Designing a nanobody against a DUF3224 domain-containing protein

The target, a DUF3224 domain-containing protein: MEEDNMSLSARFRVDGFEPRHVTGLDVDWVSVLTFAKTFTDGILGHASTLFMSAGDEGARSYVATERITGRTDDGRQGSITVQHGGLESDPASWFGHIVPKTGTDDFADWSGSARILHDDQGAYFEITLT

The starting binder, a nanobody of 120 residues: QVQLQESGGGLVQPGGSLRLSCAASGSIYGNNTMGWYRQTPGNQRELVATIRTRGKTNYADSLKGRFTISRENAENTVYLQMNSLKPEDTAIYYCKYYEEFIHEGKLDYWGQGTQVTVSS

Computed backbone of the complex, before any changes:
Amino acid sequence: MEEDNMSLSARFRVDGFEPRHVTGLDVDWVSVLTFAKTFTDGILGHASTLFMSAGDEGARSYVATERITGRTDDGRQGSITVQHGGLESDPASWFGHIVPKTGTDDFADWSGSARILHDDQGAYFEITLT
Amino acid sequence: QVQLQESGGGLVQPGGSLRLSCAASGSIYGNNTMGWYRQTPGNQRELVATIRTRGKTNYADSLKGRFTISRENAENTVYLQMNSLKPEDTAIYYCKYYEEFIHEGKLDYWGQGTQVTVSS
Repeated sequence: MEEDNMSLSARFRVDGFEPRHVTGLDVDWVSVLTFAKTFTDGILGHASTLFMSAGDEGARSYVATERITGRTDDGRQGSITVQHGGLESDPASWFGHIVPKTGTDDFADWSGSARILHDDQGAYFEITLT
Repeated sequence: QVQLQESGGGLVQPGGSLRLSCAASGSIYGNNTMGWYRQTPGNQRELVATIRTRGKTNYADSLKGRFTISRENAENTVYLQMNSLKPEDTAIYYCKYYEEFIHEGKLDYWGQGTQVTVSS
């Protein structure tokens, strides 16, 4: 039986990006980038993201693996690893998971979902611990 | 990072023409939007025109027919052709580069601006 005992919203901005060349993947149907992010609410901290996308404008998809390091409002600190993605034009396809047993310090036992959603303030992670 | 280099501004008489250029360099993701905004003292920047990598354009309603945006993707350069210029077109014209990483996040980069002055 699944029970959701804790949820939080973690807001971020993208600070910068770099395209990455991947040996053996010198093609134009996929793009690989890294991002730097600052988390500004819910979790205060930073993240590094490996991002991979495909498709044409308006019909793109992505997957990402991301390490978030920061502090929650109640003083807990640590890192988690998240994998997330989806189809640009289909919000029902948007997904994300905390990779189990990758958390550190106060987040060591964190597991559950972590996907990007949007509201009128912009993008945020919806995190639901299980 | 993206750097933007604007050129082509200057002084012109009413009825004249100018062509602005904006070259983007640095770390450029292939699915971007570039465009032009303008600003007069005491006012917010207003949209002039945008163009996507694949050529879709958008114009401010009041400027249709007089201004044309185009781009050369091999050089990451956009152009704004401004015809039939009026004194009310006097403004600082800013190039903007807009990157959107699907729904994950976005970044804006702005040029330094180029002055366009239309006076008799």

The site lies mostly on the target's strands, where hydrophobic F17, L33, F35, F51, Y62 and I116 sit near charged K37, E57 and R60. The nanobody reaches it mainly through CDR3, with support from CDR1 and CDR2. Numbering runs sequentially along each chain, not by an antibody scheme.

Every structure and verdict here comes from computation, not measurement. Each variant is made from, and compared with, the best design so far, called the template.

We begin with H103Q in CDR3. The histidine rests against the target's Y62, W94, I116 and H118, and its backbone hydrogen-bonds to H118. The swap is predicted to be tolerated, with no real change, so the template stays. Glutamine keeps the backbone bond and adds a hydrogen bond to Y62, but stops packing on H118, while the binder's E104 packs less on target K37. Gains and losses probably cancel.

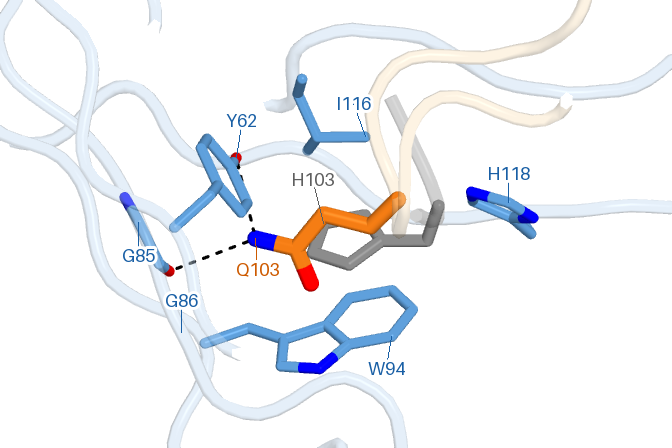
H103Q beside target Y62, W94, I116 and H118, with the old side chain gray, the new one orange and target residues blue. Each close-up shows one of several predicted models, with close polar atoms joined by dashes; the text goes by what most predictions agree on, which may be fewer bonds.

Next comes S27F+F101W+E104K. In CDR1, S27 hydrogen-bonds to target E18. In CDR3, F101 lies on the target's F17, L33, F35 and F51, and E104 forms a salt bridge with K37. This combination is expected to hurt, and the model cannot place it reliably. A lysine facing K37 would turn attraction into repulsion, though either bulkier ring could also contribute.

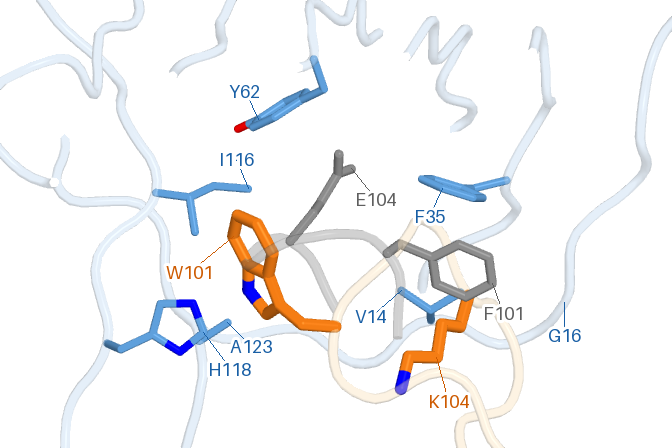
E104K+F101W laid onto the template's pose, near target V14, F35, Y62 and I116.

S27M+E104Y+G105Y again replaces the partners of target E18 and K37, along with a glycine that only grazes target V14. The prediction is that it is damaging, with no dependable binding position. Losing the salt bridge and crowding two tyrosines into the loop are both plausible causes.

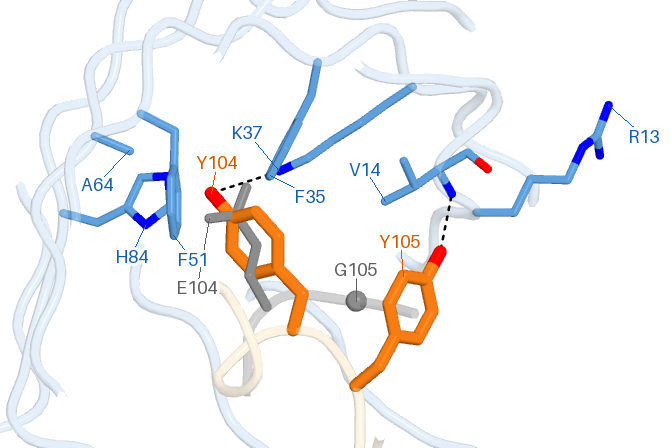
E104Y+G105Y near target V14, F35, K37 and F51.

S27V+N31G+E99D+H103R changes the serine at target E18 and the histidine by Y62 and W94. Of the other two binder residues, N31 brushes target G55, E57 and R60, and E99 has no consistent partner. Together they are expected to hurt, and the docking becomes uncertain. Valine cannot supply serine's hydrogen bond, and arginine may fit poorly among the rings.

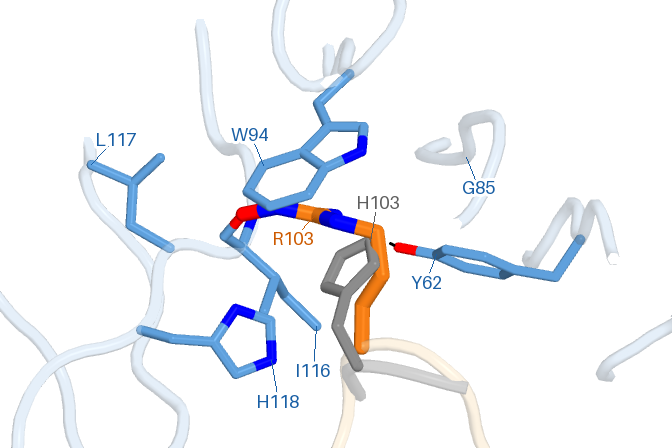
H103R near target Y62, W94, I116 and H118.

Y29Q+N31E+F101L alters the lightly engaged N31 and two aromatics: F101 on its hydrophobic patch, and Y29, which covers the target's F17, S31 and L33 and hydrogen-bonds to its S53. This variant is predicted to be damaging. No clear complex emerges, perhaps because both rings around F17 and L33 disappear at once.

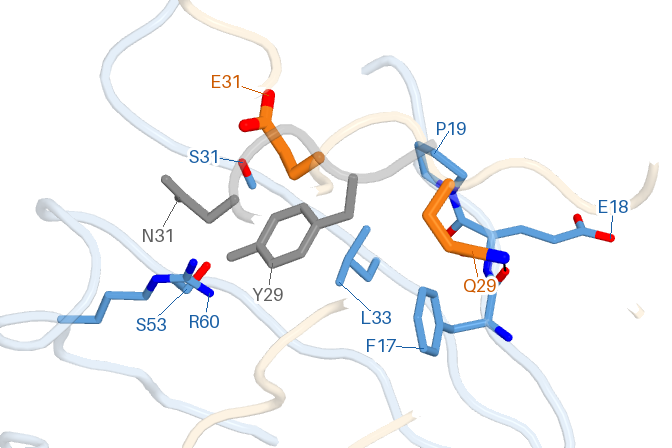
Y29Q+N31E near target F17, S31, L33, S53 and R60.

In R54S+I102T+G105D, the arginine is CDR2's salt bridge to target D56, the isoleucine nestles among target F51, R60, S61, Y62 and E88, and the glycine skims V14. Expected to hurt, the set leaves the binder's position unresolved. Threonine offers less nonpolar surface than isoleucine, and aspartate brings charge near a valine, but the effects cannot be separated.

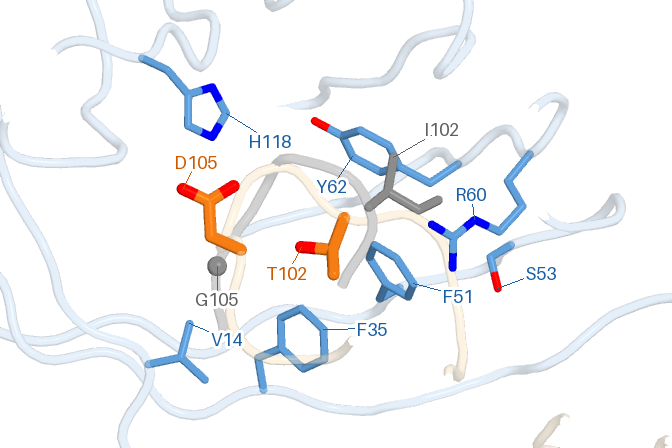
I102T+G105D near target V14, F51, R60 and Y62.

E104D stands alone. The glutamate packs against target F12, F35, K37 and I116, pairing with K37 while lying near the like-charged E66. Shortening it is predicted to be damaging, and no trustworthy arrangement is found. The charge is unchanged, so reach or packing probably matters in this template.

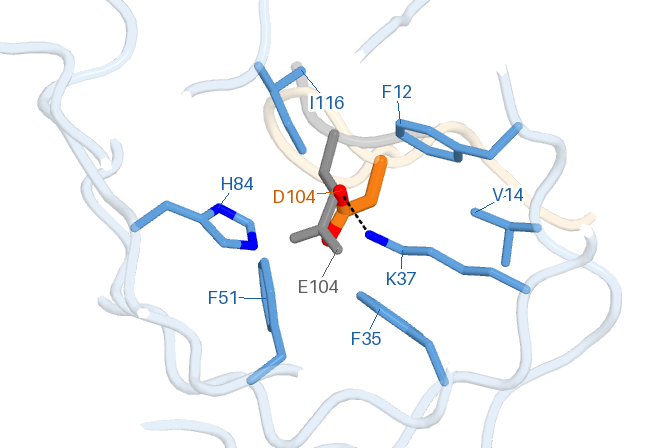
E104D near target F12, F35, K37 and I116.

Y29I+I102N+H103N replaces the tyrosine on target F17 and both residues flanking target Y62. The three are expected to hurt. There is no reliable model to inspect, but two small amides would plausibly cover this aromatic surface less well.

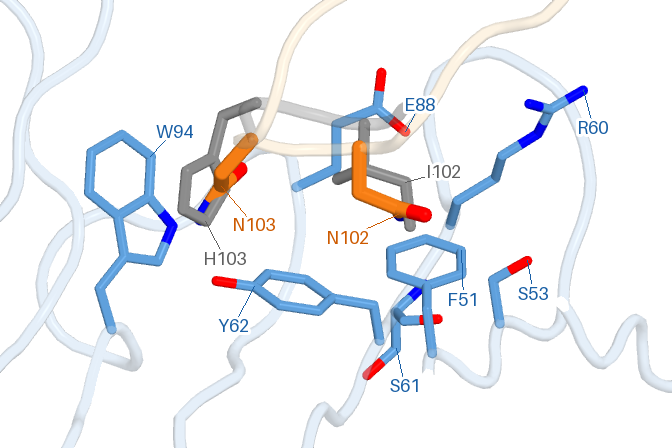
H103N+I102N near target F51, R60, Y62 and W94.

S27A+Y29D+E104K+L107I changes the partners of target E18, S53 and K37, plus a leucine lying across target V14, G16 and F17. A damaging effect is predicted, without a settled binding mode. Charge reversal beside K37 is again a suspect, as is an aspartate next to hydrophobic F17 and L33.

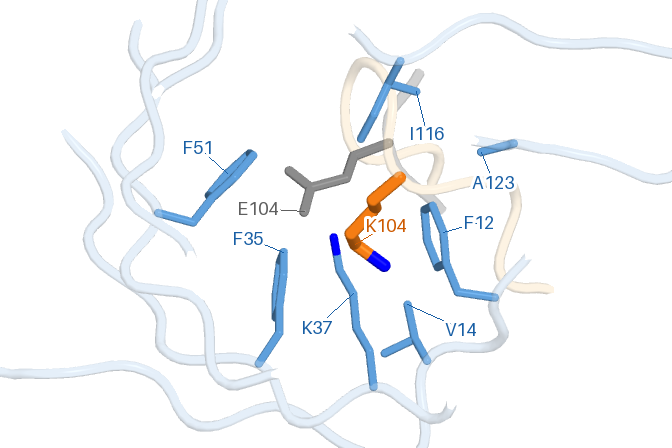
E104K near target F12, F35, K37 and F51.

S27R+F101Y+G105E revisits the binder positions facing target E18, the F35 patch and V14. It is expected to hurt, and its placement is doubtful. Arginine could in principle pair with E18, but a hydroxyl and a carboxylate may be costly on the nonpolar surface.

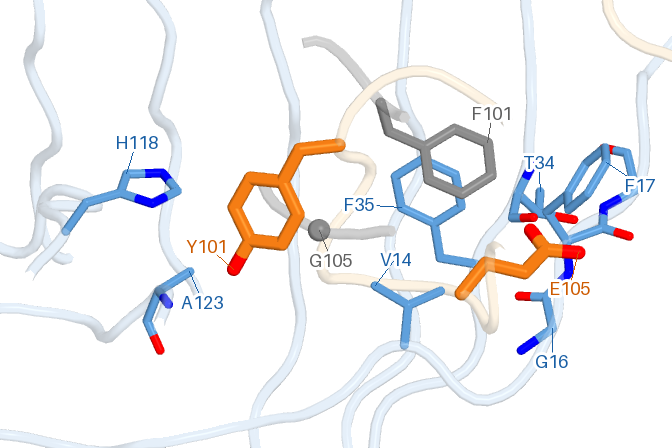
F101Y+G105E laid onto the template's pose, near target V14, F17 and F35.

With S27H+F101V+E104M, the residues at stake are those bonded to target E18, packed on L33 and F51, and paired with K37. This too is predicted to be damaging, with no convincing complex. Valine likely underfills the patch, and methionine cannot form a salt bridge.

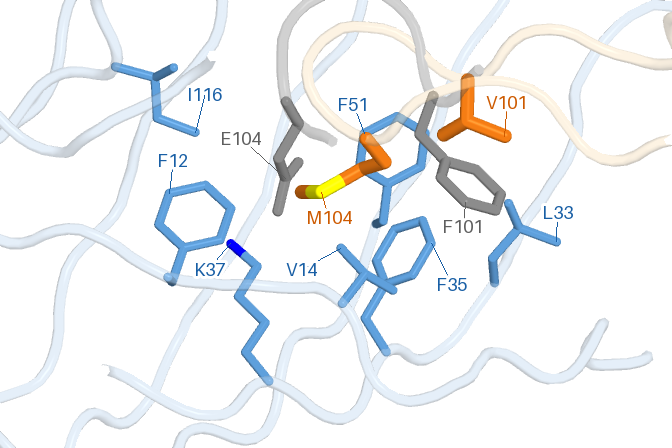
E104M+F101V near target L33, F35, K37 and F51.

N31H+R52T+E104D combines the peripheral asparagine, a CDR2 arginine that forms a salt bridge with target E57, and the glutamate at K37. The combination is predicted to be advantageous and becomes the template. The binder's T52 hydrogen-bonds to E57, while its H31 only brushes G55 and R60. D104 keeps the K37 bridge and exchanges packing on F12 for F51. Since E104D alone is expected to hurt, its effect evidently depends on the other mutations, though the contacts do not show how.

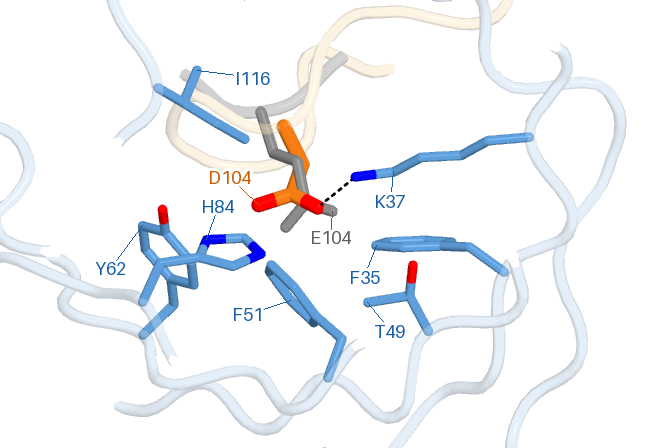
E104D near target F35, K37, F51 and I116.

On this template comes G30K+E100D+H103Q. G30 has no regular partner, E100 hydrogen-bonds through its backbone to target R60, and H103 now packs on target Y62, E88, W94 and I116, with bonds to W94 and H118. The trio is expected to help and is carried forward. K30 bonds to the backbone of target D28, and D100 adds a salt bridge to R60 despite nearby E88. Q103 loses the W94 bond but keeps the backbone bond to H118. The binder's Y29 and R54 also gain packing. H103Q was neutral earlier, so the new polar links are a plausible, unisolated explanation.

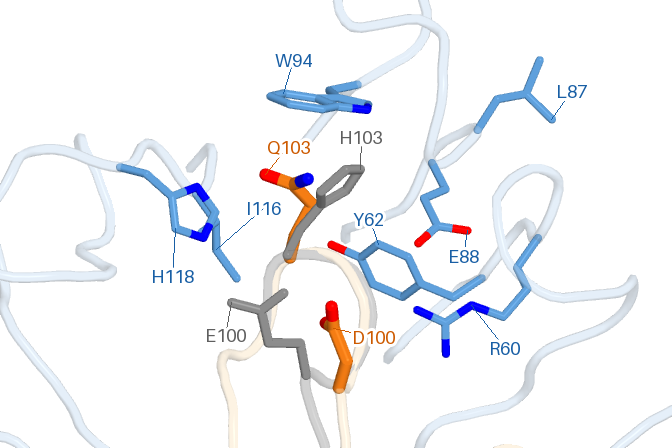
H103Q+E100D near target R60, Y62, E88 and W94.

S27R+Y97W+D104P replaces a serine now touching target F17 and P19 as well as E18, a tyrosine at the edge of F17, and the aspartate paired with K37. It is predicted to be severely damaging, and no credible pose remains. Proline removes the charge and constrains the backbone, which could distort CDR3, although the two larger residues may share the blame.

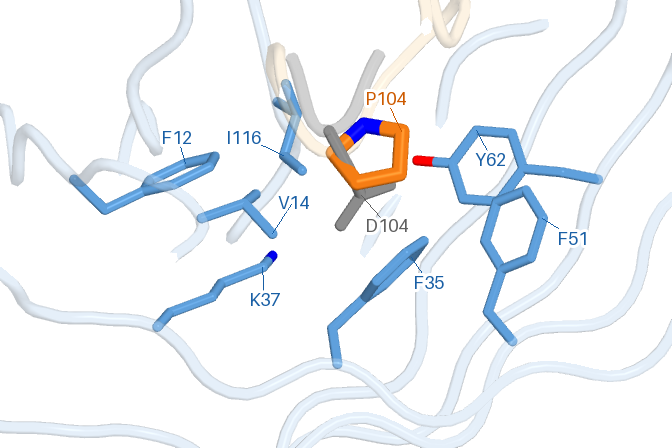
D104P near target F35, K37 and F51.

T53S+R54G+K56R+Y98E mostly concerns CDR2. The binder's T53 barely meets target E57, its R54 packs and pairs with target D56, and its K56 and Y98 make no lasting contact. These mutations are expected to help, giving a new template. The D56 bridge goes, but G54 bonds to E57 through its backbone and R56 forms a salt bridge with it. The binder's S53 and E98 stay out of contact, while its Y29 gains a hydrogen bond to target R60. Concentrating on E57 may repay the lost bridge.

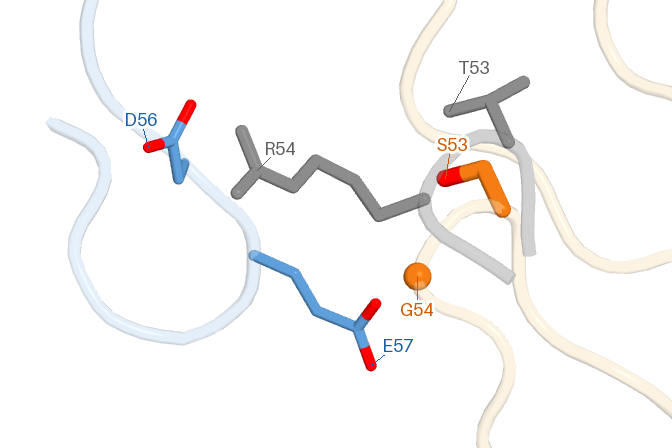
R54G+T53S near target D56 and E57.

E99A trims a CDR3 glutamate that by now lies against target F17. The mutation is predicted to be advantageous and is kept. Alanine still touches the ring, and the binder's V2 and Y109 now pack on it too, as its L107 lets go. Removing a charge from beside an aromatic face probably lets nonpolar neighbors close in.

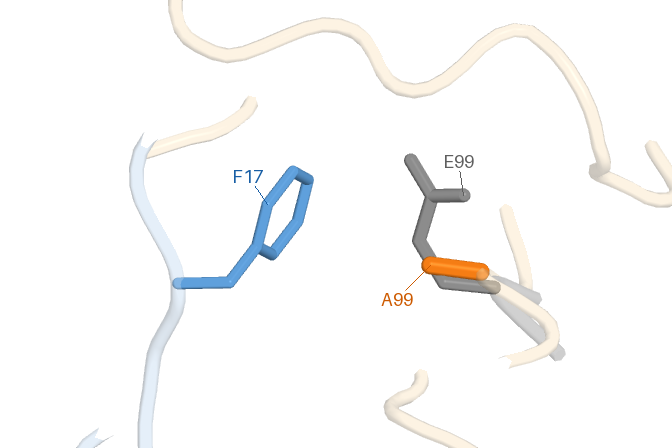
E99A beside target F17.

That variant is the best overall, predicted to bind far better than the start and with a confidently modelled interface. It carries G30K+N31H+R52T+T53S+R54G+K56R+Y98E+E99A+E100D+H103Q+E104D.

Its sequence: QVQLQESGGGLVQPGGSLRLSCAASGSIYKHNTMGWYRQTPGNQRELVATITSGGRTNYADSLKGRFTISRENAENTVYLQMNSLKPEDTAIYYCKYEADFIQDGKLDYWGQGTQVTVSS

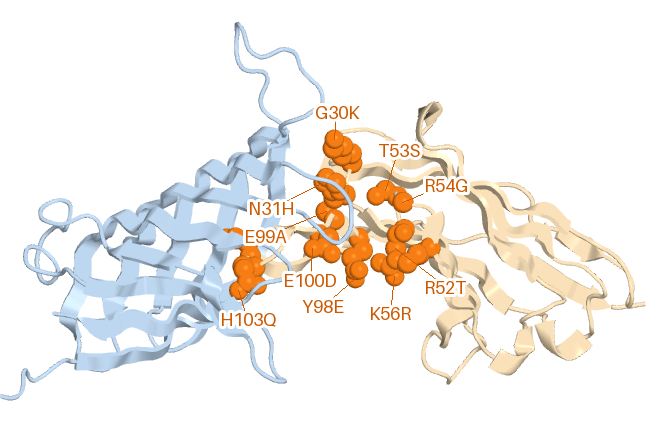
The final complex, with the target pale blue, the binder pale orange and side chains that differ from the start as orange spheres.

The predictions favor a hydrophobic center on this target. Keep the binder's Y29 and F101 over target F17, L33, F35 and F51, with I102 against Y62 and L107 by V14. Every variant replacing one of them is expected to hurt, although each changes other positions too. The same caveat applies to keeping S27 and G105 small. The clearest single lesson is at binder position 99, where alanine is favored over glutamate beside F17.

Around that center, the predictions favor matched polar partners: an acid at binder position 104 for target K37, with the best length depending on context, an aspartate at 100 for R60, and hydrogen-bond donors plus an arginine in CDR2 for E57. Histidine or glutamine suits position 103, whose backbone bonds to target H118. They argue against giving up the acid at 104, adding bulk or charge at 105, or putting small polar residues in place of the hydrophobic anchors.